The target is a 2'-5' RNA ligase family protein from Clostridium.

Target sequence: MVVKHITTSEVNEHLKKVLDGIRPFRLTLQEIVKVDNPLGMYLFLDIKQGNKEIKKMNLKLYTGILQIYKPAWLNQETFMPHMTIGNFTSREDLNIAFKDTELIKESFSTIVDKISVEIIDENEDSIIEMEIDLRDE

Starting antibody Fv, numbered sequentially along each chain: VH: QVQLVQSGAEVKKPGASVKVSCKASGYTLTDDVIHWVRQAPGQGLEWMGEIIVESGATNYNEKFKSRVTMTRDTSTSTVYMELSSLRSEDTAVYYCAREEDLERLDLWGQGTTVTVSS VL: DIQMTQSPSSLSASVGDRVTITCRASQGIKNYLAWYQQKPGKAPKLLIYSASKLQTGVPSRFSGSGSGTDFTFTISSLQPEDIATYYCQQGRQLPVTFGQGTKLEIK

The predicted pose of the binder on its target:
């Protein structure tokens, strides 16, 4: 039997449960990384602090009622937390942008205290469906 | 059992550098955040910075940023703090401390006294 | 930077007294507040984290409360071994900052 409908409320309860062990944490982003592969051409900011917490969350998300929705290609080795700062359609543009930015070494830090669930609409725009606060216990 | 063990006391002249080590004992230092805090004689605690052991990334207090370097050697479970261009006001006890959580520094080294005198 | 201001700077009390130390942050820090005890010649020791949670192995006479900007540390019945300097510390924002300390003495 394929489960046809999972409600927003069921997803919310699942996320609250599996994220219960994750307290708010510091996220530090630093260094420009170029990605050029068949899936796309990007510039990322690399995560220097908070990677462990993000990977732990990812490991917990695709369990229970969400387990059947895990992409087949996704595993701990393929999961790469990052922040995209550029999306490119030509390699020339990617390389120029990387050359212009690669010497930026400034770091950016914040505290992550909530997780958003987004729906991508028909115009490829992100709409926040729900937010789950990380709990201080 | 689990502890942070720091290198011994140092006496330095103004303008020199000092490198203090902090070694994890009883566990392996892999993904901790290690803070460095100093305390001048009769004074309070002053945060110098932190190192994220897994990535090697650092966050420094702006006061020390031009003079401090924090590094790690994961093969020996050791972090280091180097302070250059020493001045007499750098005379202090220097502590390393492990972060369990954002405000929670739950494991402290014994401290390393650095004396800067002419 | 978030400034942490402790009150009082020093205090004398008798064994068995209830002791209260306050800490005020210059901006909201939610509950990212810890209290440390430091005895002469020793490293600081964590007593309270998350404003009110007792660290493992710390006697129950120690407690903390508060959130936002105003925090209180309490020793319910002062013991001779509690002679120390006490520090609050915020971890909400870098740089990490400590209060100036409260020196506690026994009368």
């Amino acid at each position: 039997m394929v489960v046809k409908h999972i409600t927003t409320s069921e997803v919310n309860e699942h996320l609250k449960k599996v994220l219960d062990g994750i307290r708010p944490f510091r996220l530090t982003l630093q260094e420009i990384v170029k990605v050029d592969n068949p899936l796309g051409m990007y510039l990322f900011l690399d995560i220097k602090q908070g990677n462990k917490e993000i990977k732990k969350m990812n490991l917990k998300l695709y369990t229970g009622i969400l387990q059947i929705y895990k992409p087949a290609w996704l595993n701990q080795e393929t999961f790469m937390p990052h922040m995209t700062i550029g999306n490119f359609t030509s390699r020339e543009d990617l390389n120029i942008a990387f050359k212009d930015t690669e010497l930026i070494k400034e770091s950016f830090s914040t505290i992550v205290d909530k997780i958003s669930v987004e729906i991508i609409d028909e115009n490829e725009d992100s709409i926040i469906e729900m937010e789950i606060d990380l709990r201080d216990e | 059992q689990v502890q942070l063990v720091q290198s011994g006391a140092e006496v330095k002249k103004p303008g020199a550098s000092v490198k203090v080590s902090c070694k994890a004992s009883g566990y392996t230092l892999t993904d901790d955040v290690i803070h460095w805090v100093r305390q001048a004689p009769g004074q309070g605690l002053e945060w110098m910075g932190e190192i994220i052991v897994e990535s090697g990334a650092t966050n420094y207090n702006e006061k020390f940023k031009s003079r401090v370097t924090m590094t790690r050697d994961t093969s020996t479970s050791t972090v280091y703090m180097e302070l250059s261009s020493l001045r007499s006001e750098d005379t202090a006890v220097y502590y390393c401390a492990r972060e369990e959580d954002l405000e929670r520094l739950d494991l402290w080294g014994q401290g390393t006294t650095v004396t800067v005198s002419s | 930077d978030i400034q942490m201001t402790q009150s009082p700077s020093s205090l004398s009390a008798s064994v068995g007294d209830r002791v209260t130390i306050t800490c005020r942050a210059s901006q909201g820090i939610k509950n990212y507040l810890a209290w440390y005890q430091q005895k002469p010649g020793k490293a600081p020791k964590l007593l309270i984290y998350s404003a009110s949670k007792l660290q493992t192995g710390v006697p129950s006479r120690f407690s903390g409360s508060g959130s936002g900007t105003d925090f209180t540390f309490t020793i319910s019945s002062l013991q001779p071994e509690d002679i120390a300097t006490y520090y609050c510390q915020q971890g909400r924002q870098l740089p990490v900052t400590f209060g100036q300390g409260t020196k506690l003495e026994i009368k």

Every structure and binding outcome here comes from prediction rather than measurement.

## Candidate 1

Heavy-chain V33L with light-chain R92L is a far poorer predicted binder than the starting design, which remains the current lead. Heavy-chain Val33 only grazes target Gln49, while light-chain Arg92 rests against target Ile111. Leucine might seem a natural partner for isoleucine, but the candidate has no reliable docked structure, so neither mutation can be singled out.

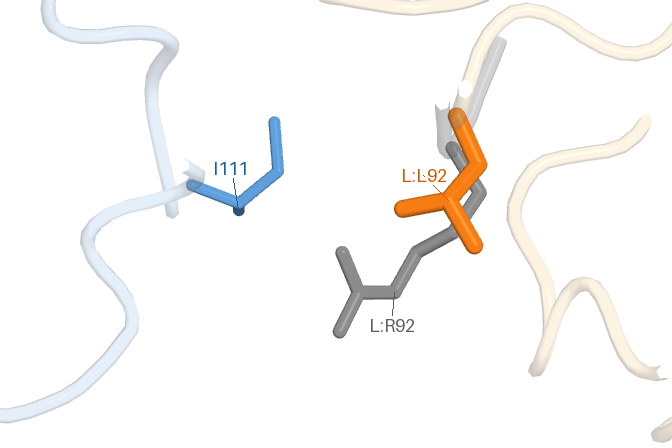
Light-chain R92L beside target Ile111, with the old side chain gray, the new one orange and the target blue. In every panel, a dashed line is a polar contact in that particular model; the description keeps to bonds found in a majority of the models.

## Candidate 2

With heavy-chain L102F and light-chain S50R/R92I/L94D, computed binding goes down sharply. Heavy-chain Leu102, in CDR-H3, normally nestles against target Phe25, Arg26 and Ile111. The light-chain mutations replace residues touching target Arg23, Ile111 and Arg26, respectively. No dependable complex emerges to show which disturbance matters, and the mutations are dropped.

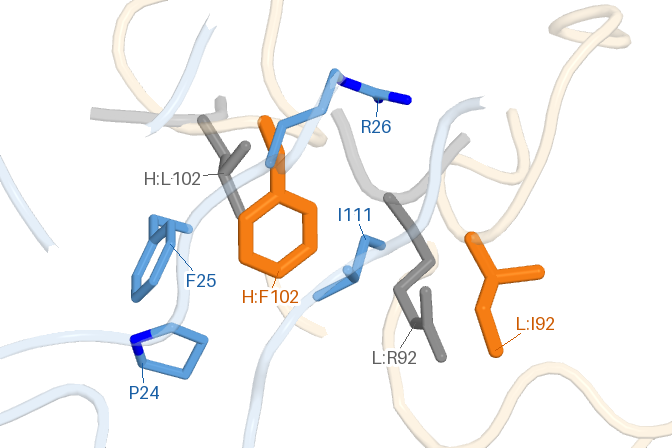
Heavy-chain L102F and light-chain R92I near target Phe25, Arg26 and Ile111.

## Candidate 3

Heavy-chain D31N/A57Y leaves predicted affinity about the same, so the lead is unchanged. Asn31 exchanges a salt bridge with target Lys52 for a backbone hydrogen bond. Tyr57, in CDR-H2, reaches beyond target Lys48 to Thr28 and Gln30. The added packing may offset the lost charge pair, or both may matter little.

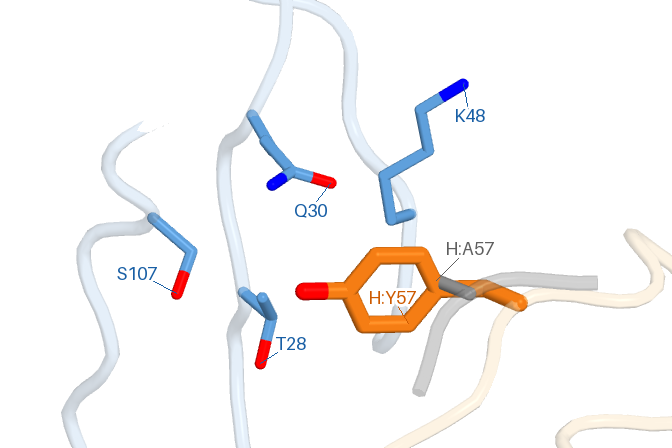
Heavy-chain A57Y with target Thr28, Gln30 and Lys48.

## Candidate 4

Heavy-chain V33I with light-chain N31K/Y32N/G91M is predicted to impair binding severely and is discarded. In the lead, light-chain Tyr32 lies against target Arg23, and the backbone of light-chain Gly91 hydrogen-bonds to target Arg26. Losing the ring or crowding the glycine's position could hurt, but without a credible binding arrangement these remain guesses.

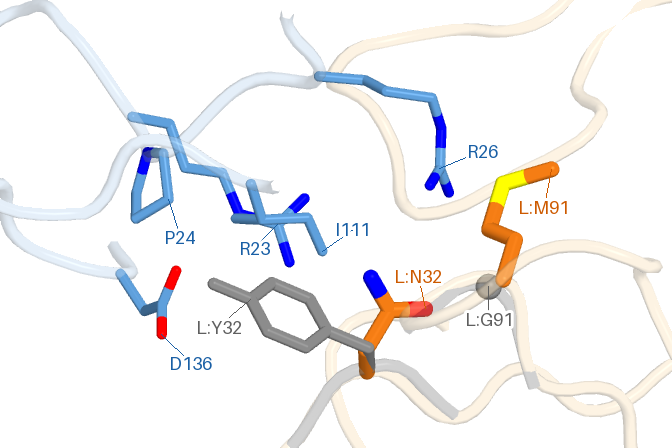
Light-chain Y32N/G91M laid onto the lead's pose, near target Arg23 and Arg26.

## Candidate 5

Heavy-chain I52L/D101Y is a better predicted binder and becomes the current lead. Leu52 keeps the old contact with target Gln49. Tyr101 gives up the salt bridge to target Arg23 but still packs against it, and adds a hydrogen bond to the backbone of target Pro24. Aromatic rings sit well against arginine's flat, charged end, which may explain the gain, although the mutations are not separated. Light-chain Arg92 also leaves target Ile111 and makes a backbone hydrogen bond to target Arg26.

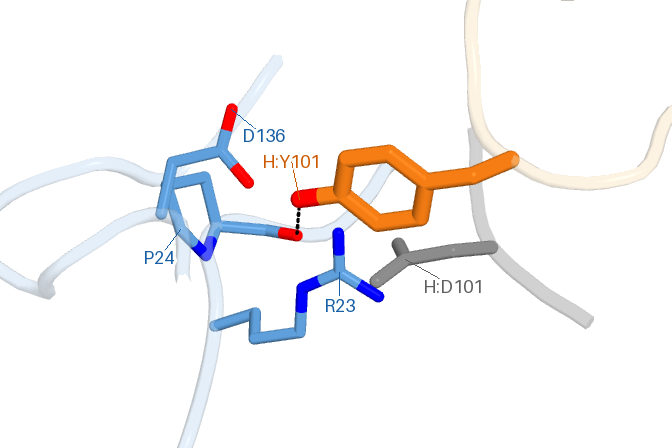
Heavy-chain D101Y with target Arg23, Pro24 and Asp136.

## Candidate 6

Predicted affinity is lower for heavy-chain L52I/E54D/Y101D with light-chain Q93E, so the lead stands. Heavy-chain Asp101 regains the salt bridge to target Arg23 but loses the packing and the bond to target Pro24. Heavy-chain Asp54, shorter than glutamate, no longer pairs with target Lys52. The result fits a preference for the ring at 101, though either loss could contribute.

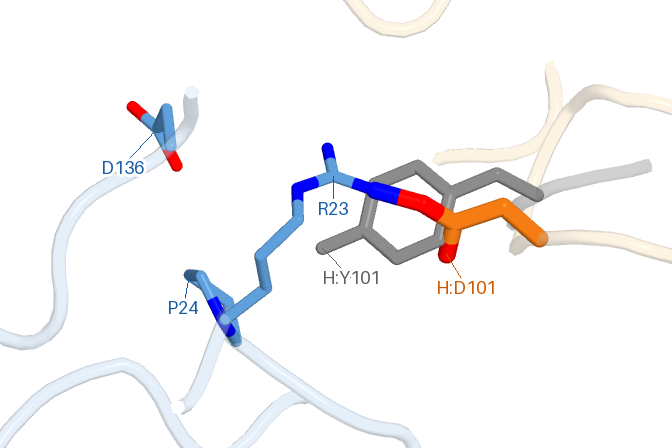
Heavy-chain Y101D beside target Arg23 and Pro24.

## Candidate 7

Heavy-chain L52F/Y101R with light-chain L94Y sends computed binding far down and is not kept. No trustworthy complex forms. Heavy-chain Arg101 would bring positive charge toward target Arg23, making repulsion plausible. The new rings also replace leucines fitted against target Gln49 (heavy chain) and target Arg26 and Ser109 (light chain), so crowding is another possibility.

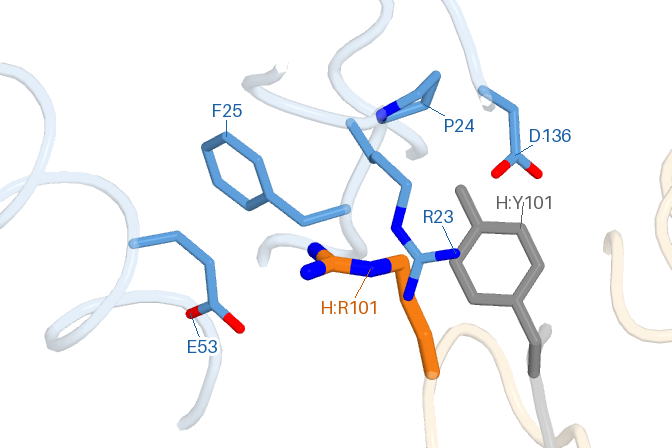
Heavy-chain Y101R near target Arg23, Pro24 and Asp136.

## Candidate 8

Heavy-chain Y101F with light-chain R92K makes no appreciable difference to computed binding, and the lead stays. Heavy-chain Phe101 cannot hydrogen-bond through its side chain, but packs against target Arg23, Pro24 and Asp136. Light-chain Lys92 preserves the backbone bond to target Arg26. The ring at 101 thus seems more important than its hydroxyl, although a new salt bridge from heavy-chain Glu100 to target Arg23 may compensate.

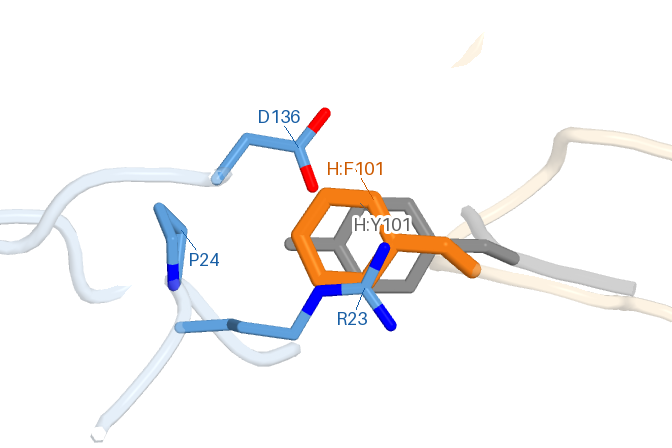
Heavy-chain Y101F with target Arg23, Pro24 and Asp136.

## Candidate 9

Heavy-chain L52F with light-chain S50F/G91A/R92K is a much poorer predicted binder and is set aside. It cannot be placed reliably on the target. Light-chain Lys92 was just tolerated, so suspicion falls on the other mutations. All add bulk: at heavy-chain 52 beside target Gln49, at light-chain 50 near target Asp136, and at light-chain 91 against target Arg26.

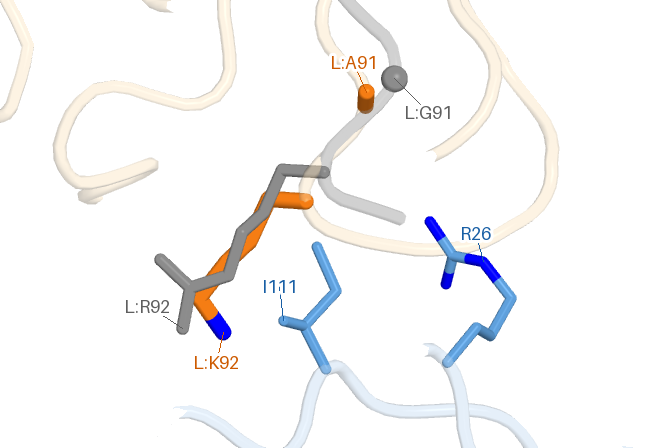
Light-chain G91A/R92K near target Arg26 and Ile111.

## Candidate 10

Computed binding goes up with heavy-chain E50D/N59Y and light-chain R92K, making this the current lead. Heavy-chain Tyr59 trades hydrogen bonds to target Lys48 and Gln49 for packing across target Thr28, Ser107 and Ser109, small side chains that can leave room for a ring. Heavy-chain Thr58 and Lys65 gain hydrogen bonds to target Gln30 and Lys105, respectively. Heavy-chain Asp50 makes no lasting contact and light-chain Lys92 keeps its backbone bond, so the tyrosine is the likeliest, though unproven, contributor.

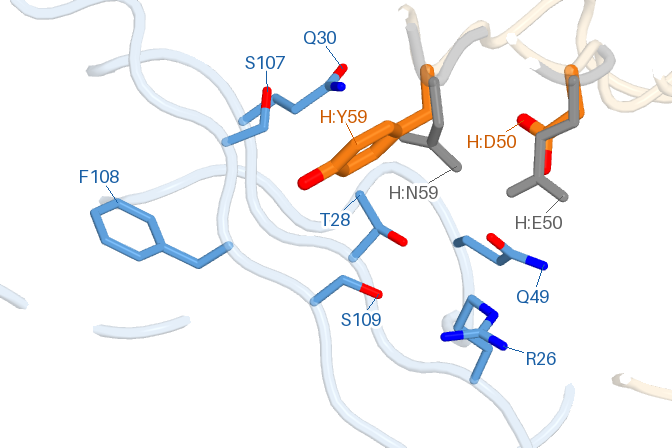
Heavy-chain E50D/N59Y with target Arg26, Thr28, Ser107 and Ser109.

## Candidate 11

Heavy-chain V33H/E54W/Y101H is predicted to impair binding and is not carried forward. His33 gains a hydrogen bond to target Gln49, while Trp54 replaces a salt bridge to target Lys52 with packing. The smaller His101 holds target Arg23 and Pro24 but loses target Asp136. Heavy-chain Thr58 also loses its bond to target Gln30. New salt bridges appear elsewhere, so the contacts do not clearly explain the decline.

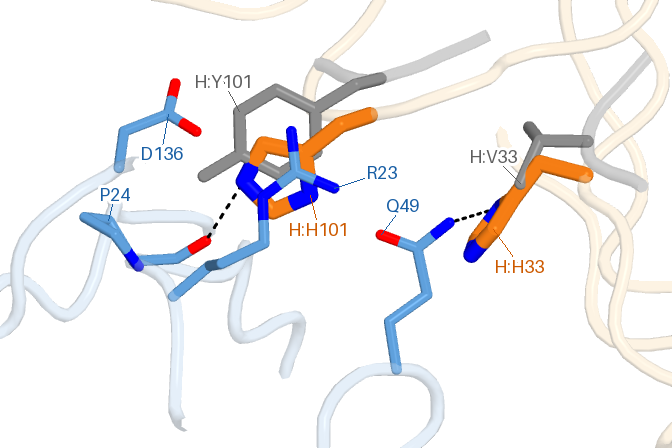
Heavy-chain V33H/Y101H with target Gln49, Arg23, Pro24 and Asp136.

## Candidate 12

Predicted affinity is higher with heavy-chain V33T/S55N/T58F/E103F, which becomes the current lead. Phe103 packs against target Arg26 and Ile111, where the glutamate had no stable contact. Asn55 hydrogen-bonds to the backbone of target Lys48. Phe58 lies against target Gln30, and its backbone bonds to that residue and target Ser107. Thr33 remains peripheral.

Salt bridges also form from heavy-chain Asp50 to target Arg26 and from heavy-chain Lys65 to target Glu106, while light-chain Gly91 loses its bond to target Arg26. Filling unused surface probably helps, but no single mutation can take the credit.

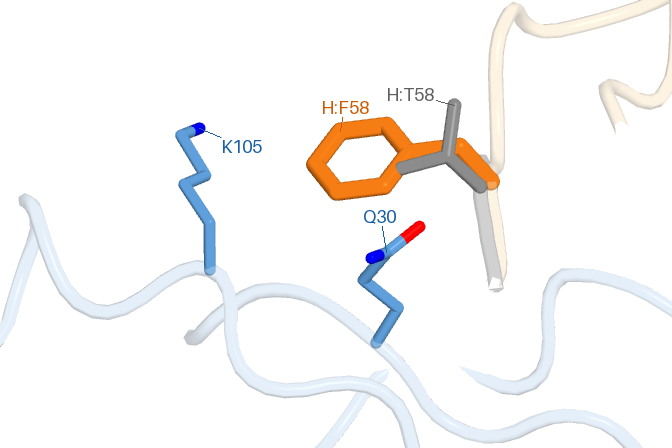
Heavy-chain T58F near target Gln30 and Lys105, with the old binder laid onto the new pose.

## Candidate 13

Heavy-chain Y101S with light-chain K30R/K92Y/L94D lowers predicted affinity drastically, leaving the lead in place. Serine is probably too small to replace the heavy-chain ring against target Arg23 and Asp136. The light-chain mutations alter a salt-bridge partner of target Asp113 and remove the leucine lying on target Ser109. With no convincing complex, the cause stays open.

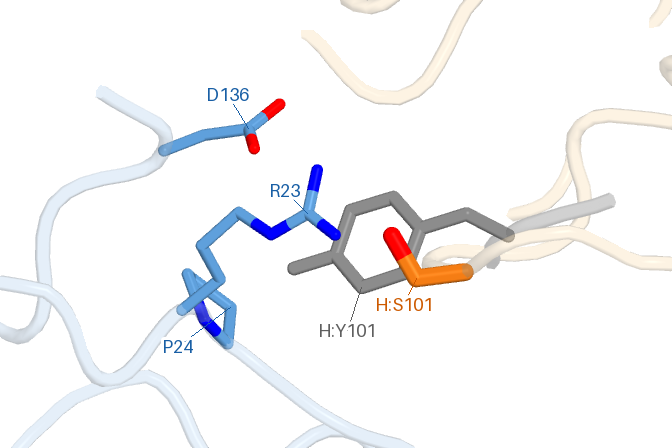
Heavy-chain Y101S near target Arg23, Pro24 and Asp136.

## Candidate 14

Heavy-chain D50T with light-chain L94V is a poorer predicted binder and is dropped. Neutral heavy-chain Thr50 loses the salt bridge to target Arg26, and the shorter light-chain Val94 only brushes target Ser109. Heavy-chain Phe103 also slips off target Ile111. Both the charge and the reach may matter here.

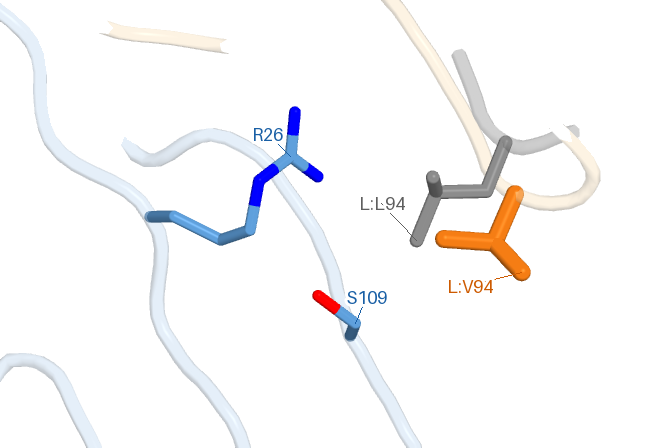
Light-chain L94V with target Arg26 and Ser109.

## Candidate 15

With heavy-chain L102P and light-chain S50R, computed binding goes down, so the lead is retained. Light-chain Arg50 turns a hydrogen bond with target Asp136 into a salt bridge. However, heavy-chain Pro102 loses target Pro24, and heavy-chain Phe58 and Tyr59 lose their packing on target Gln30, Ser107 and Ser109. These distant losses suggest a shift of the whole antibody that new charge pairs fail to repay.

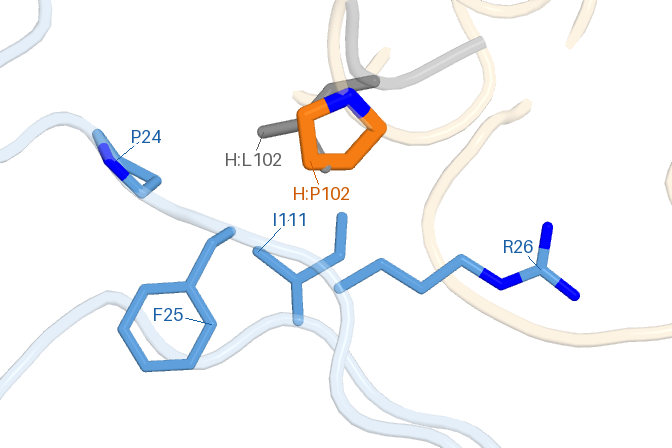
Heavy-chain L102P with target Pro24, Phe25, Arg26 and Ile111.

## Candidate 16

Heavy-chain A57V/F58Y/Y101W/F103P is predicted to impair binding greatly and is not adopted. Val57 and Trp101 keep their predecessors' contacts. Pro103, however, abandons target Arg26 and Ile111, and Tyr58 loses target Gln30 and scarcely reaches target Ser107. Heavy-chain Tyr59 also comes off the target's serines. Loosening CDR-H2 and CDR-H3 together may account for the size of the drop.

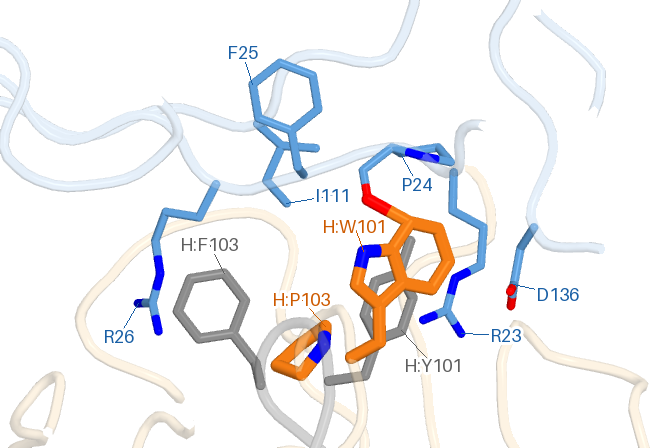
Heavy-chain Y101W/F103P near target Arg23, Pro24, Arg26 and Ile111.

## What the predictions favor

Candidate 12 is the best design overall and a far better predicted binder than the start, with a moderately confident modelled interface. It carries heavy-chain V33T/E50D/I52L/S55N/T58F/N59Y/D101Y/E103F and light-chain R92K.

Final sequence: VH: QVQLVQSGAEVKKPGASVKVSCKASGYTLTDDTIHWVRQAPGQGLEWMGDILVENGAFYYNEKFKSRVTMTRDTSTSTVYMELSSLRSEDTAVYYCAREEYLFRLDLWGQGTTVTVSS VL: DIQMTQSPSSLSASVGDRVTITCRASQGIKNYLAWYQQKPGKAPKLLIYSASKLQTGVPSRFSGSGSGTDFTFTISSLQPEDIATYYCQQGKQLPVTFGQGTKLEIK

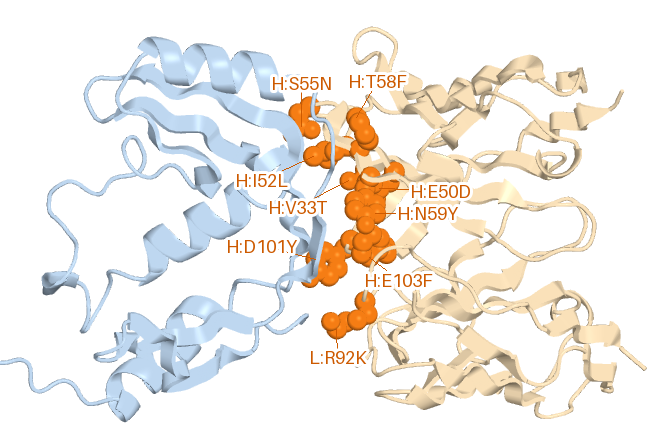
The final complex, with the target pale blue, the binder pale orange and side chains that differ from the start as orange spheres.

The predictions favor ring and hydrophobic packing on the target's Arg23 to Arg26 stretch and Ile111. On the heavy chain, that means tyrosine or phenylalanine at 101, leucine at 102 and phenylalanine at 103. A neighbouring patch, target Gln30, Ser107 and Ser109, suits heavy-chain Phe58 and Tyr59 and light-chain Leu94. Heavy-chain Leu52 and Asn55 cover target Gln49 and Lys48.

Complementary charges accompany this packing: heavy-chain Asp50 with target Arg26, heavy-chain Lys65 with target Glu106, and light-chain Lys30 with target Asp113.

The predictions disfavor small or charged residues at heavy-chain 101, proline at heavy-chain 102 or 103, and added bulk at heavy-chain 33 or light-chain 91. They also disfavor phenylalanine at heavy-chain 52, replacing light-chain Leu94 and removing the positive charge at light-chain 92. All of these were tested alongside other mutations, so each warning is provisional. More generally, the modelled results give little reason to trade broad packing for an extra salt bridge.